Designing a nanobody against the thioesterase PaaI

The target is the bacterial acyl-coenzyme A thioesterase PaaI: MKDPFMAHLGFAVLHLAPGEAVVAGEVGEAHLNLHGTAHGGFLYALADSAFALASNSRGPAVALSCRMDYFRPLALGARVEARAKEVNLSRRTATYEVEVVAEGKKVALFIGTVFRLGGEAA

The starting nanobody, numbered sequentially along its chain, is: EVQLVESGGGLVQTGGSLRLSCTASGSLSSLFYTGWYRQVPGTQYELVAGIINDWLIYYEDSVKGRFTISRDNAKNTLYLQMNSLKPEDTGMYYCAGVRRPDLSDSWGQGTQVTVSS

Backbone model:
């Protein structure tokens, strides 16, 4: 479900399934950097939102590490999607790849790993 | 290796309280994560509450407001204060710890909590 930060940024959840999530956003005036393109923080928040939804679809989990590489700028008004998929799932960790896509092009790539709080006895 | 020993379980009436303790053989503060889990025989373990990095606390929705997890690193003990107990809280309660870097689990033997109507 959408948290207050996602609501503030105008994000919409397009897809949610076990280990998968797609979140959409649109670059508004409040989301611009000094160069007039989408702020890297806005795109990071989009990717992080998809990551959080995908990872927590498997039970409670918290982020251990996240990183993001940016490939292309986005202009005001651009519609953008973050598409999370599970690339590894183990007892205490899971790793997700999140592609950030606009106009059919990859604009950024996010990798995140969570610590899973769920339990299994040895 | 850290060994964990639970205590404080027992038989209690609905609405009652219990405090579970988990004492570590090694330093509790060296554990990245400590938490409480419960199981009714024949079911999967259910996370009850956990502490990550000694400050980030999680509670399972059915226990929020009734249970409180805490650590006393000086006494090397993890606690679970259980108030307003219900029959569905009945189960074997385990404490677990996870240490870096390999995120290996250590679990106690469990302590039985039985809540009567």
């Amino acid at each position: 479900m959408k948290d207050p930060f996602m609501a503030h940024l105008g994000f919409a959840v397009l897809h949610l399934a076990p280990g998968e999530a797609v979140v959409a956003g649109e670059v508004g005036e409040a989301h611009l950097n000094l160069h007039g393109t989408a702020h890297g923080g806005f795109l990071y928040a989009l990717a992080d939102s998809a990551f959080a939804l995908a990872s927590n679809s498997r039970g409670p989990a918290v982020a251990l590490s996240c990183r993001m590489d940016y490939f292309r700028p986005l202009a005001l008004g651009a519609r953008v999607e973050a598409r999370a998929k599970e690339v590894n799932l183990s007892r205490r960790t899971a790793t997700y790849e999140v592609e950030v896509v606009a106009e059919g092009k990859k604009v950024a790539l996010f990798i995140g790993t969570v610590f899973r709080l769920g339990g299994e006895a040895a | 290796e850290v060994q964990l020993v639970e205590s404080g379980g027992g038989l209690v009436q609905t609405g009652g309280s219990l405090r579970l303790s988990c004492t570590a053989s090694g330093s509790l503060s060296s554990l990245f994560y400590t938490g409480w889990y419960r199981q009714v025989p024949g079911t999967q373990y259910e996370l009850v509450a956990g502490i990550i990095n000694d400050w980030l606390i999680y509670y399972e929705d059915s226990v929020k407001g009734r249970f409180t997890i805490s650590r006393d690193n000086a006494k090397n003990t993890l606690y679970l204060q259980m108030n307003s107990l219900k029959p569905e809280d009945t189960g074997m309660y385990y404490c677990a710890g996870v240490r870096r870097p390999d995120l290996s689990d250590s679990w106690g033997q469990g302590t039985q909590v039985t809540v009567s109507s």

Every structure and every effect on binding described here is a computed prediction, not a measurement.

1. What's the verdict on D105→E in the binder? Neutral: predicted binding is about the same, so the starting design remains the parent, the best so far. Both acids form salt bridges with target R91 and R92, which suggests that either length can deliver the charge. Glutamate adds packing against R92, while binder Y45 and W107 lose some contact with the target's tail.

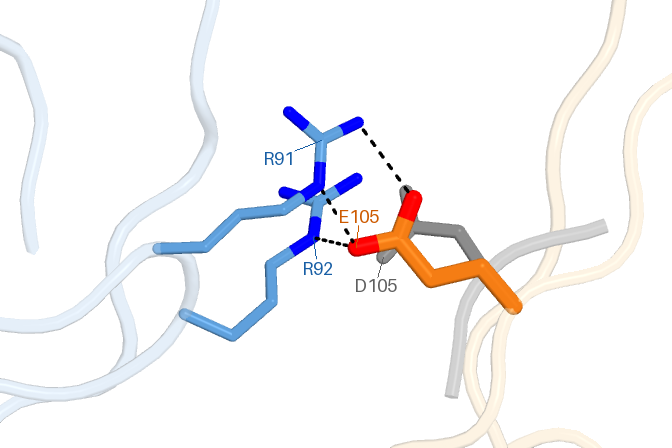
D105→E beside target R91 and R92, with the old side chain gray, the new one orange and target residues blue. Dashes in these pictures mark polar contacts in a single prediction; the discussion ignores those that don't recur across predictions.

2. What impact do F32→L, Y33→N and I52→T have? Predicted binding strength falls sharply, and the parent stays. In the parent, these residues cover target V62, L64, F115 and L117. The mutant cannot be placed reliably, perhaps because smaller or more polar side chains cover this hydrophobic patch poorly.

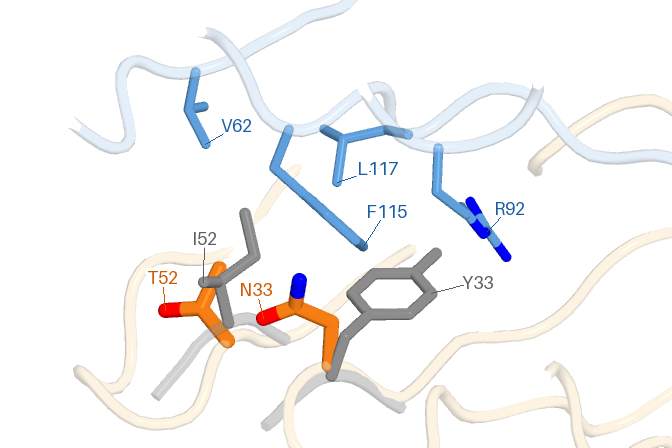
Y33→N and I52→T laid onto the parent's pose, near target V62, R92, F115 and L117.

3. How would binding shift if the binder took on I52→V and D105→E? It would probably not shift, and neither is kept. Valine retains isoleucine's contact with target L117 and trades V62 for F115, while the glutamate again pairs with both arginines. Position 52 seems to tolerate a slightly smaller hydrophobic residue.

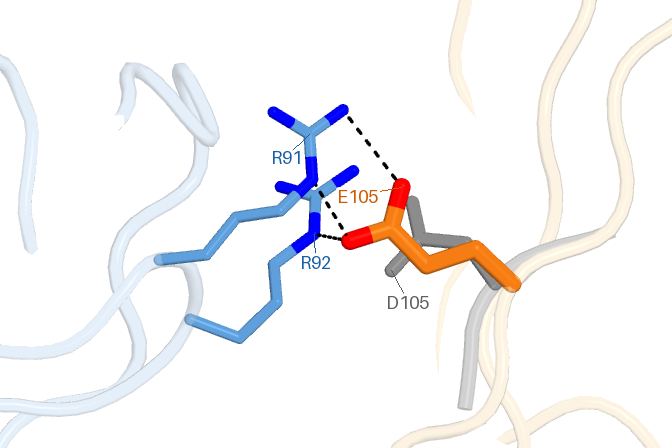
D105→E with target R91 and R92.

4. What's the verdict on I52→L with D105→Y? Unfavourable, with much weaker predicted binding, so both are dropped. No dependable binding geometry emerges. Tyrosine lacks the charge that pairs with target R91 and R92, and leucine may fit differently against target V62 and L117. Either could be responsible.

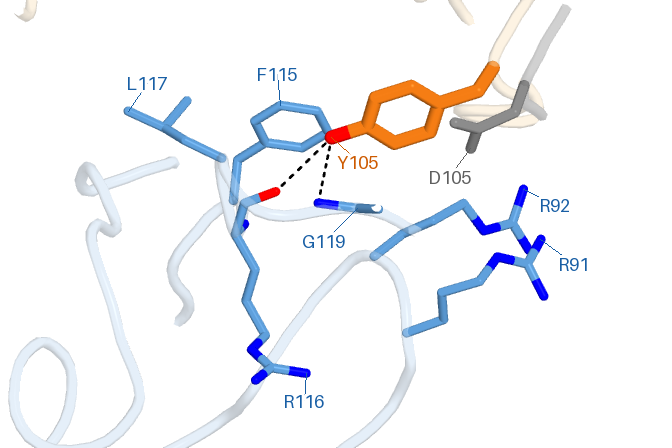
D105→Y among target R91, R92, F115, R116, L117 and G119.

5. How do F32→W and D105→E affect binding strength? It is predicted to increase, and this mutant becomes the parent. Tryptophan lies against target L64 and F115, as phenylalanine does, and the glutamate preserves both salt bridges. Binder L47 gains target G118, while other framework contacts with the tail are lost. Since D105→E alone is neutral, the gain probably comes from the larger ring covering more hydrophobic surface.

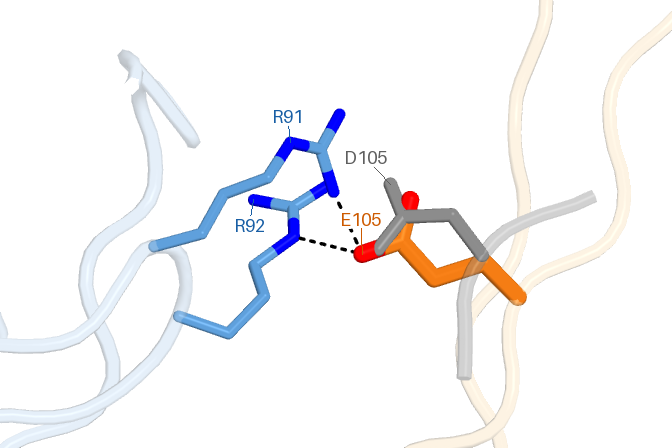
D105→E next to target R91 and R92.

6. How would binding respond to W32→F, Y33→R and Y58→L? It would likely weaken greatly, so the parent stands. The parent's rings rest on target P60, L64, F115 and L117, whereas the mutant's placement is uncertain. Besides undoing the tryptophan, it brings a positive charge to a hydrophobic patch near target R92, a plausible further cost.

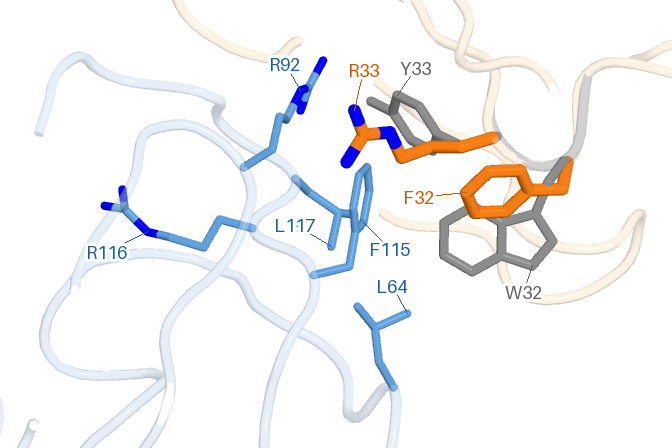
Y33→R and W32→F laid onto the parent's pose, near target L64, R92, F115, R116 and L117.

7. What's the call on Y33→S, L56→D and E105→R? Unfavourable: modelled binding is far weaker, and none is retained. With no trustworthy pose, the explanation rests on the parent. Serine removes a ring from target F115 and L117, aspartate replaces a leucine that grazes target V62, and arginine would face the like charges of target R91 and R92.

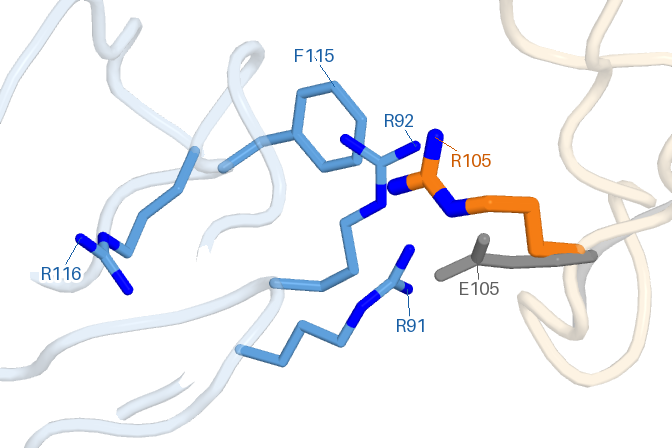
E105→R laid onto the parent's pose, near target R91, R92, F115 and R116.

8. What does W55→V do to binding strength? Computed binding strength increases, and V55 joins W32 and E105 in the new parent. Neither tryptophan nor valine touches the target consistently from this CDR2 position, so the contacts do not explain the gain.

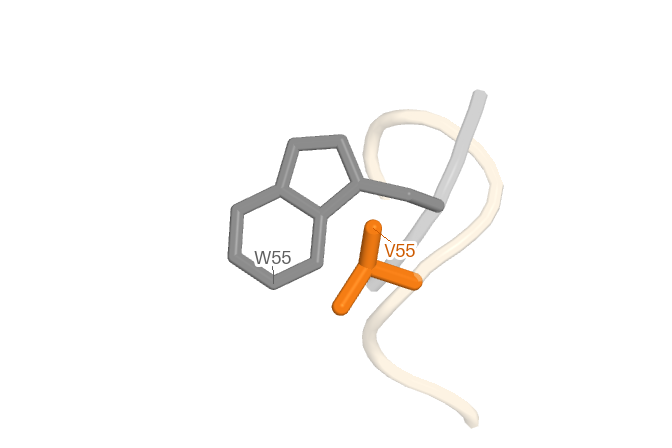
W55→V, with no target residue close enough to draw.

9. How would binding shift with E105→Q? It would likely weaken a great deal, so glutamate stays. Glutamine still packs against target R92 and forms a hydrogen bond with it, but the salt bridges to R91 and R92 vanish, as does binder Y37's hydrogen bond to R92. Because the two side chains are nearly the same size, the negative charge appears to be what matters.

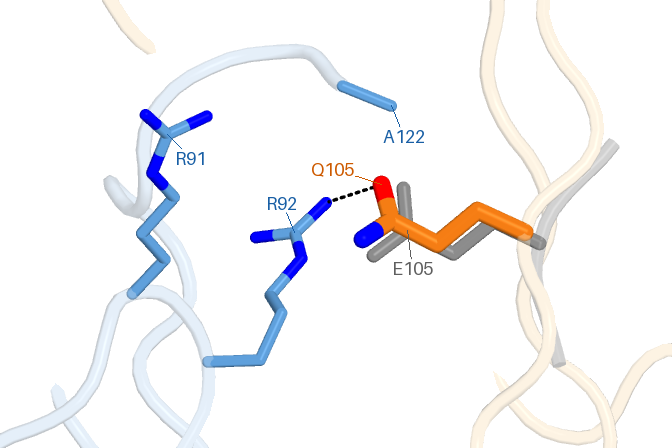
E105→Q with target R91, R92 and A122.

10. What's the verdict on I52→V, V55→I and S104→E? Neutral: predicted binding is essentially unchanged, and the parent is retained. Valine keeps position 52 against target V62 and L117, while binder positions 55 and 104 make no lasting contact before or after. Binder R100 settles against target L64, without evident benefit.

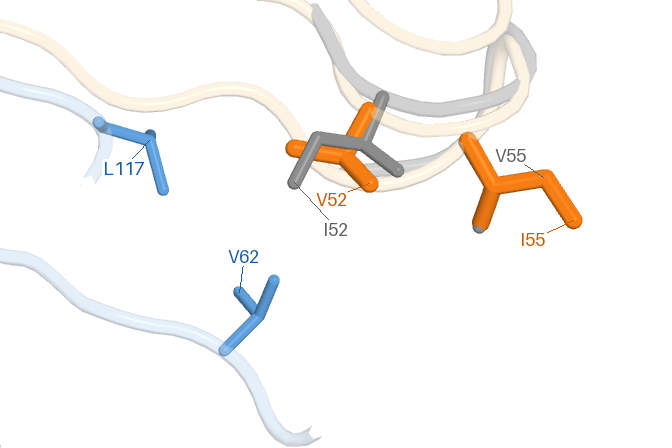
I52→V and V55→I with target V62 and L117.

11. What is the impact of Y33→S alone? Predicted binding strength drops steeply, and the replacement is discarded. Tyrosine lies against target F115 and L117, and with serine the binder has no convincing pose. This single change suggests that the ring is an anchor, and its loss could be enough to explain mutant 7.

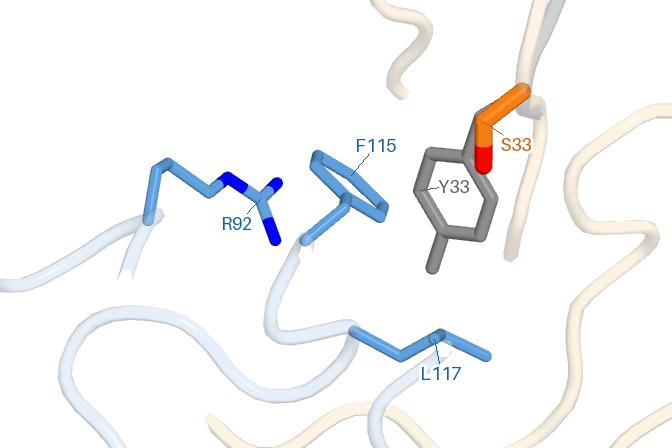
Y33→S laid onto the parent's pose, near target R92, F115 and L117.

12. How would binding move with I52→L, V98→I and L103→G? It would probably be much weaker, leaving the parent in place. In the parent, I52 meets target V62 and L117, while binder V98 and L103 both press on target F115. The mutant's own contacts are uncertain. Glycine removes a side chain and may loosen CDR3, but leucine at 52 also appears in mutant 4, so the cause stays open.

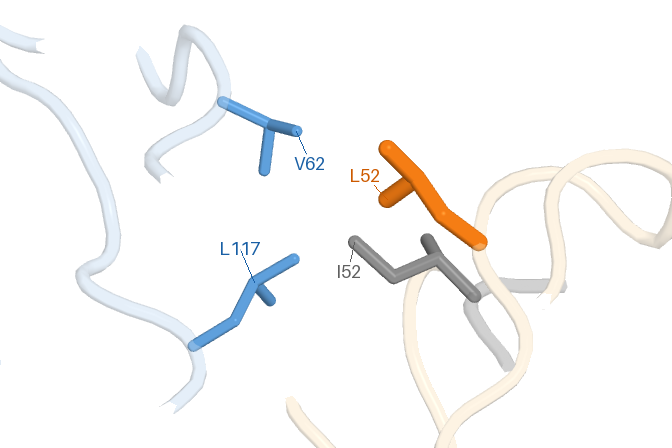
I52→L with target V62 and L117.

13. What's the call on W32→A, Y33→R and R100→K? Unfavourable, with far weaker binding expected, and all are dropped. The mutant finds no reliable placement after losing the rings that cover target V62, L64, F115 and L117. That loss seems a likelier cause than the conservative change to binder R100, which only brushes L64.

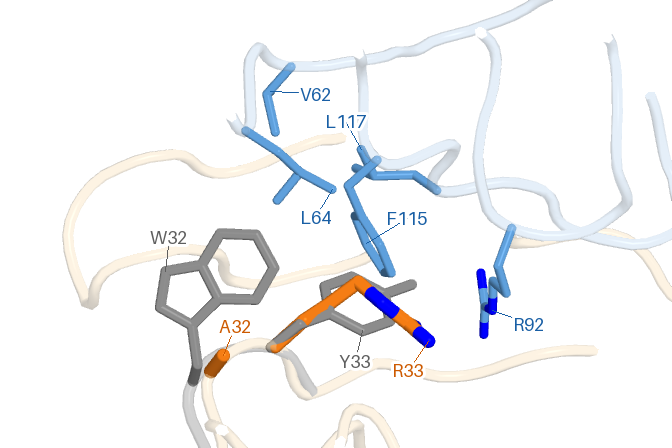
Y33→R and W32→A laid onto the parent's pose, near target V62, L64, R92, F115 and L117.

14. What effect do Y58→W and R100→Q have? Predicted binding strength is about the same, so neither is adopted. Tryptophan keeps tyrosine's contact with target P60 but loses L117, and glutamine, like arginine, only skims target L64. Both binder positions appear to allow some variation.

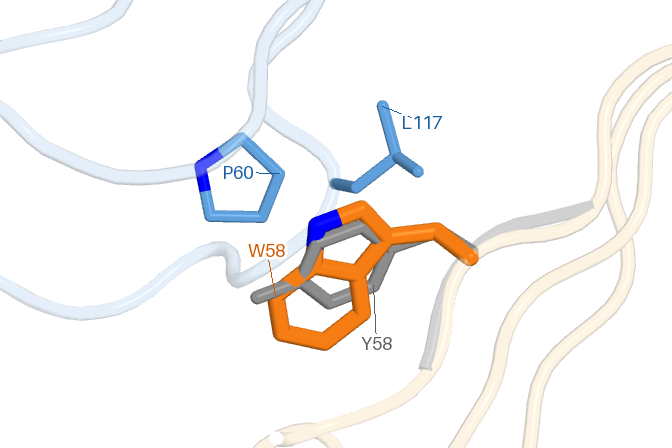
Y58→W with target P60 and L117.

15. How would binding change if the binder took on Y33→G and L103→W? It would likely weaken severely, and the parent carries on. No clear pose is found. Glycine strips away the ring on target F115 and L117, as serine does in mutant 11. Tryptophan might also crowd F115 where leucine fits, but its effect cannot be separated.

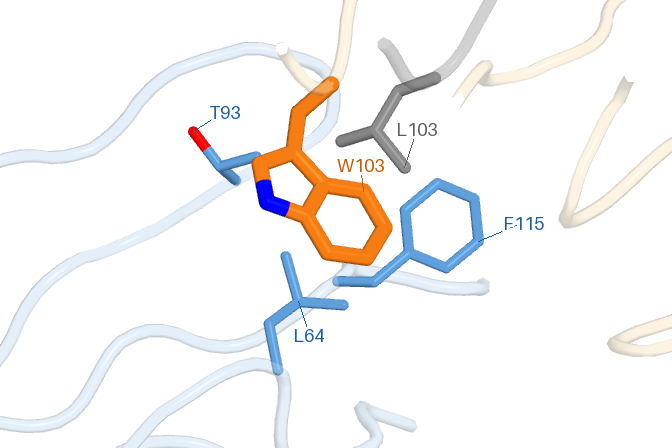
L103→W with target L64, T93 and F115.

16. What's the verdict on W32→L? Unfavourable: computed binding is far weaker, so tryptophan stays. It spans target V62, L64 and F115, whereas leucine reaches only F115. New contacts from binder Y37 to target G119 and binder L47 to target P60 do not compensate. Position 32 seems to need breadth as well as hydrophobicity.

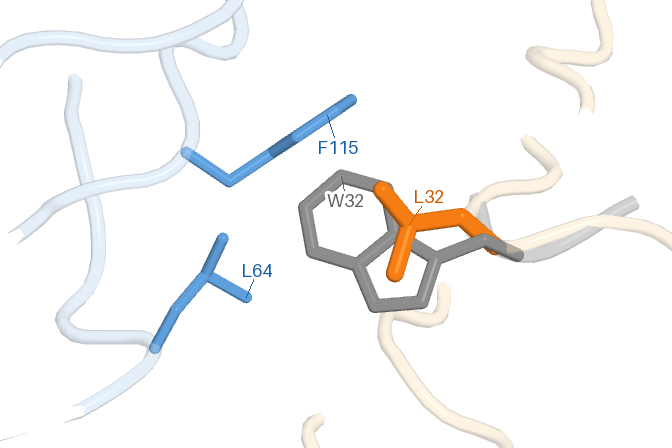
W32→L near target L64 and F115, with the parent laid onto the mutant's pose.

17. What impact do Y33→F, I52→V and R100→H have? Predicted binding strength increases, and all three pass into the new parent. Phenylalanine keeps the contacts with target F115 and L117, so tyrosine's hydroxyl appears dispensable. Valine holds target L117 but gives up V62, and histidine, like arginine, scarcely reaches target L64. These contacts do not explain the gain, and no single replacement can take the credit.

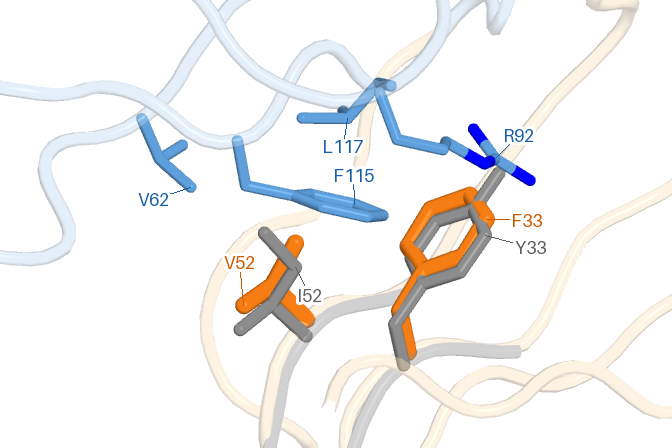
Y33→F and I52→V with target V62, R92, F115 and L117.

The best design carries F32→W, Y33→F, I52→V, W55→V, R100→H and D105→E. It has a confidently modelled interface and is predicted to bind far better than the start: EVQLVESGGGLVQTGGSLRLSCTASGSLSSLWFTGWYRQVPGTQYELVAGIVNDVLIYYEDSVKGRFTISRDNAKNTLYLQMNSLKPEDTGMYYCAGVRHPDLSESWGQGTQVTVSS

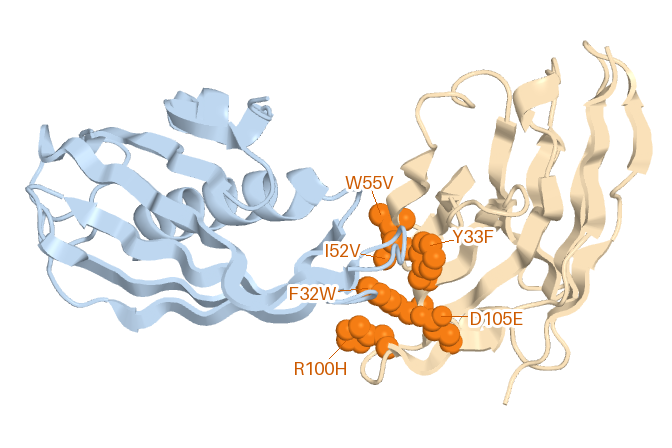
The final complex, with the target pale blue, the binder pale orange and side chains that differ from the start as orange spheres.

The predictions favour a binder that covers the target's hydrophobic V62, L64, F115 and L117 and offers a negative charge to its R91 and R92. On the binder, that means a broad aromatic residue at 32, preferably tryptophan, a phenylalanine or tyrosine at 33, and either acid at 105. Valine or isoleucine suits 52, tyrosine or tryptophan serves at 58, and valine is favoured over tryptophan at 55 for reasons the contacts do not reveal.

Around this core, binder V98 and L103 lean on target F115, binder L47 meets target L117 and G118, and binder Y37 forms hydrogen bonds with target R92 and the L117 backbone, though none of these binder residues is tested alone. The predictions argue most clearly against shrinking the rings at 32 and 33 to small or aliphatic side chains, and against removing the charge at 105. Arginine at 33 or 105, leucine or threonine at 52, and replacements at 98 or 103 also deserve caution, although each appears only alongside other changes.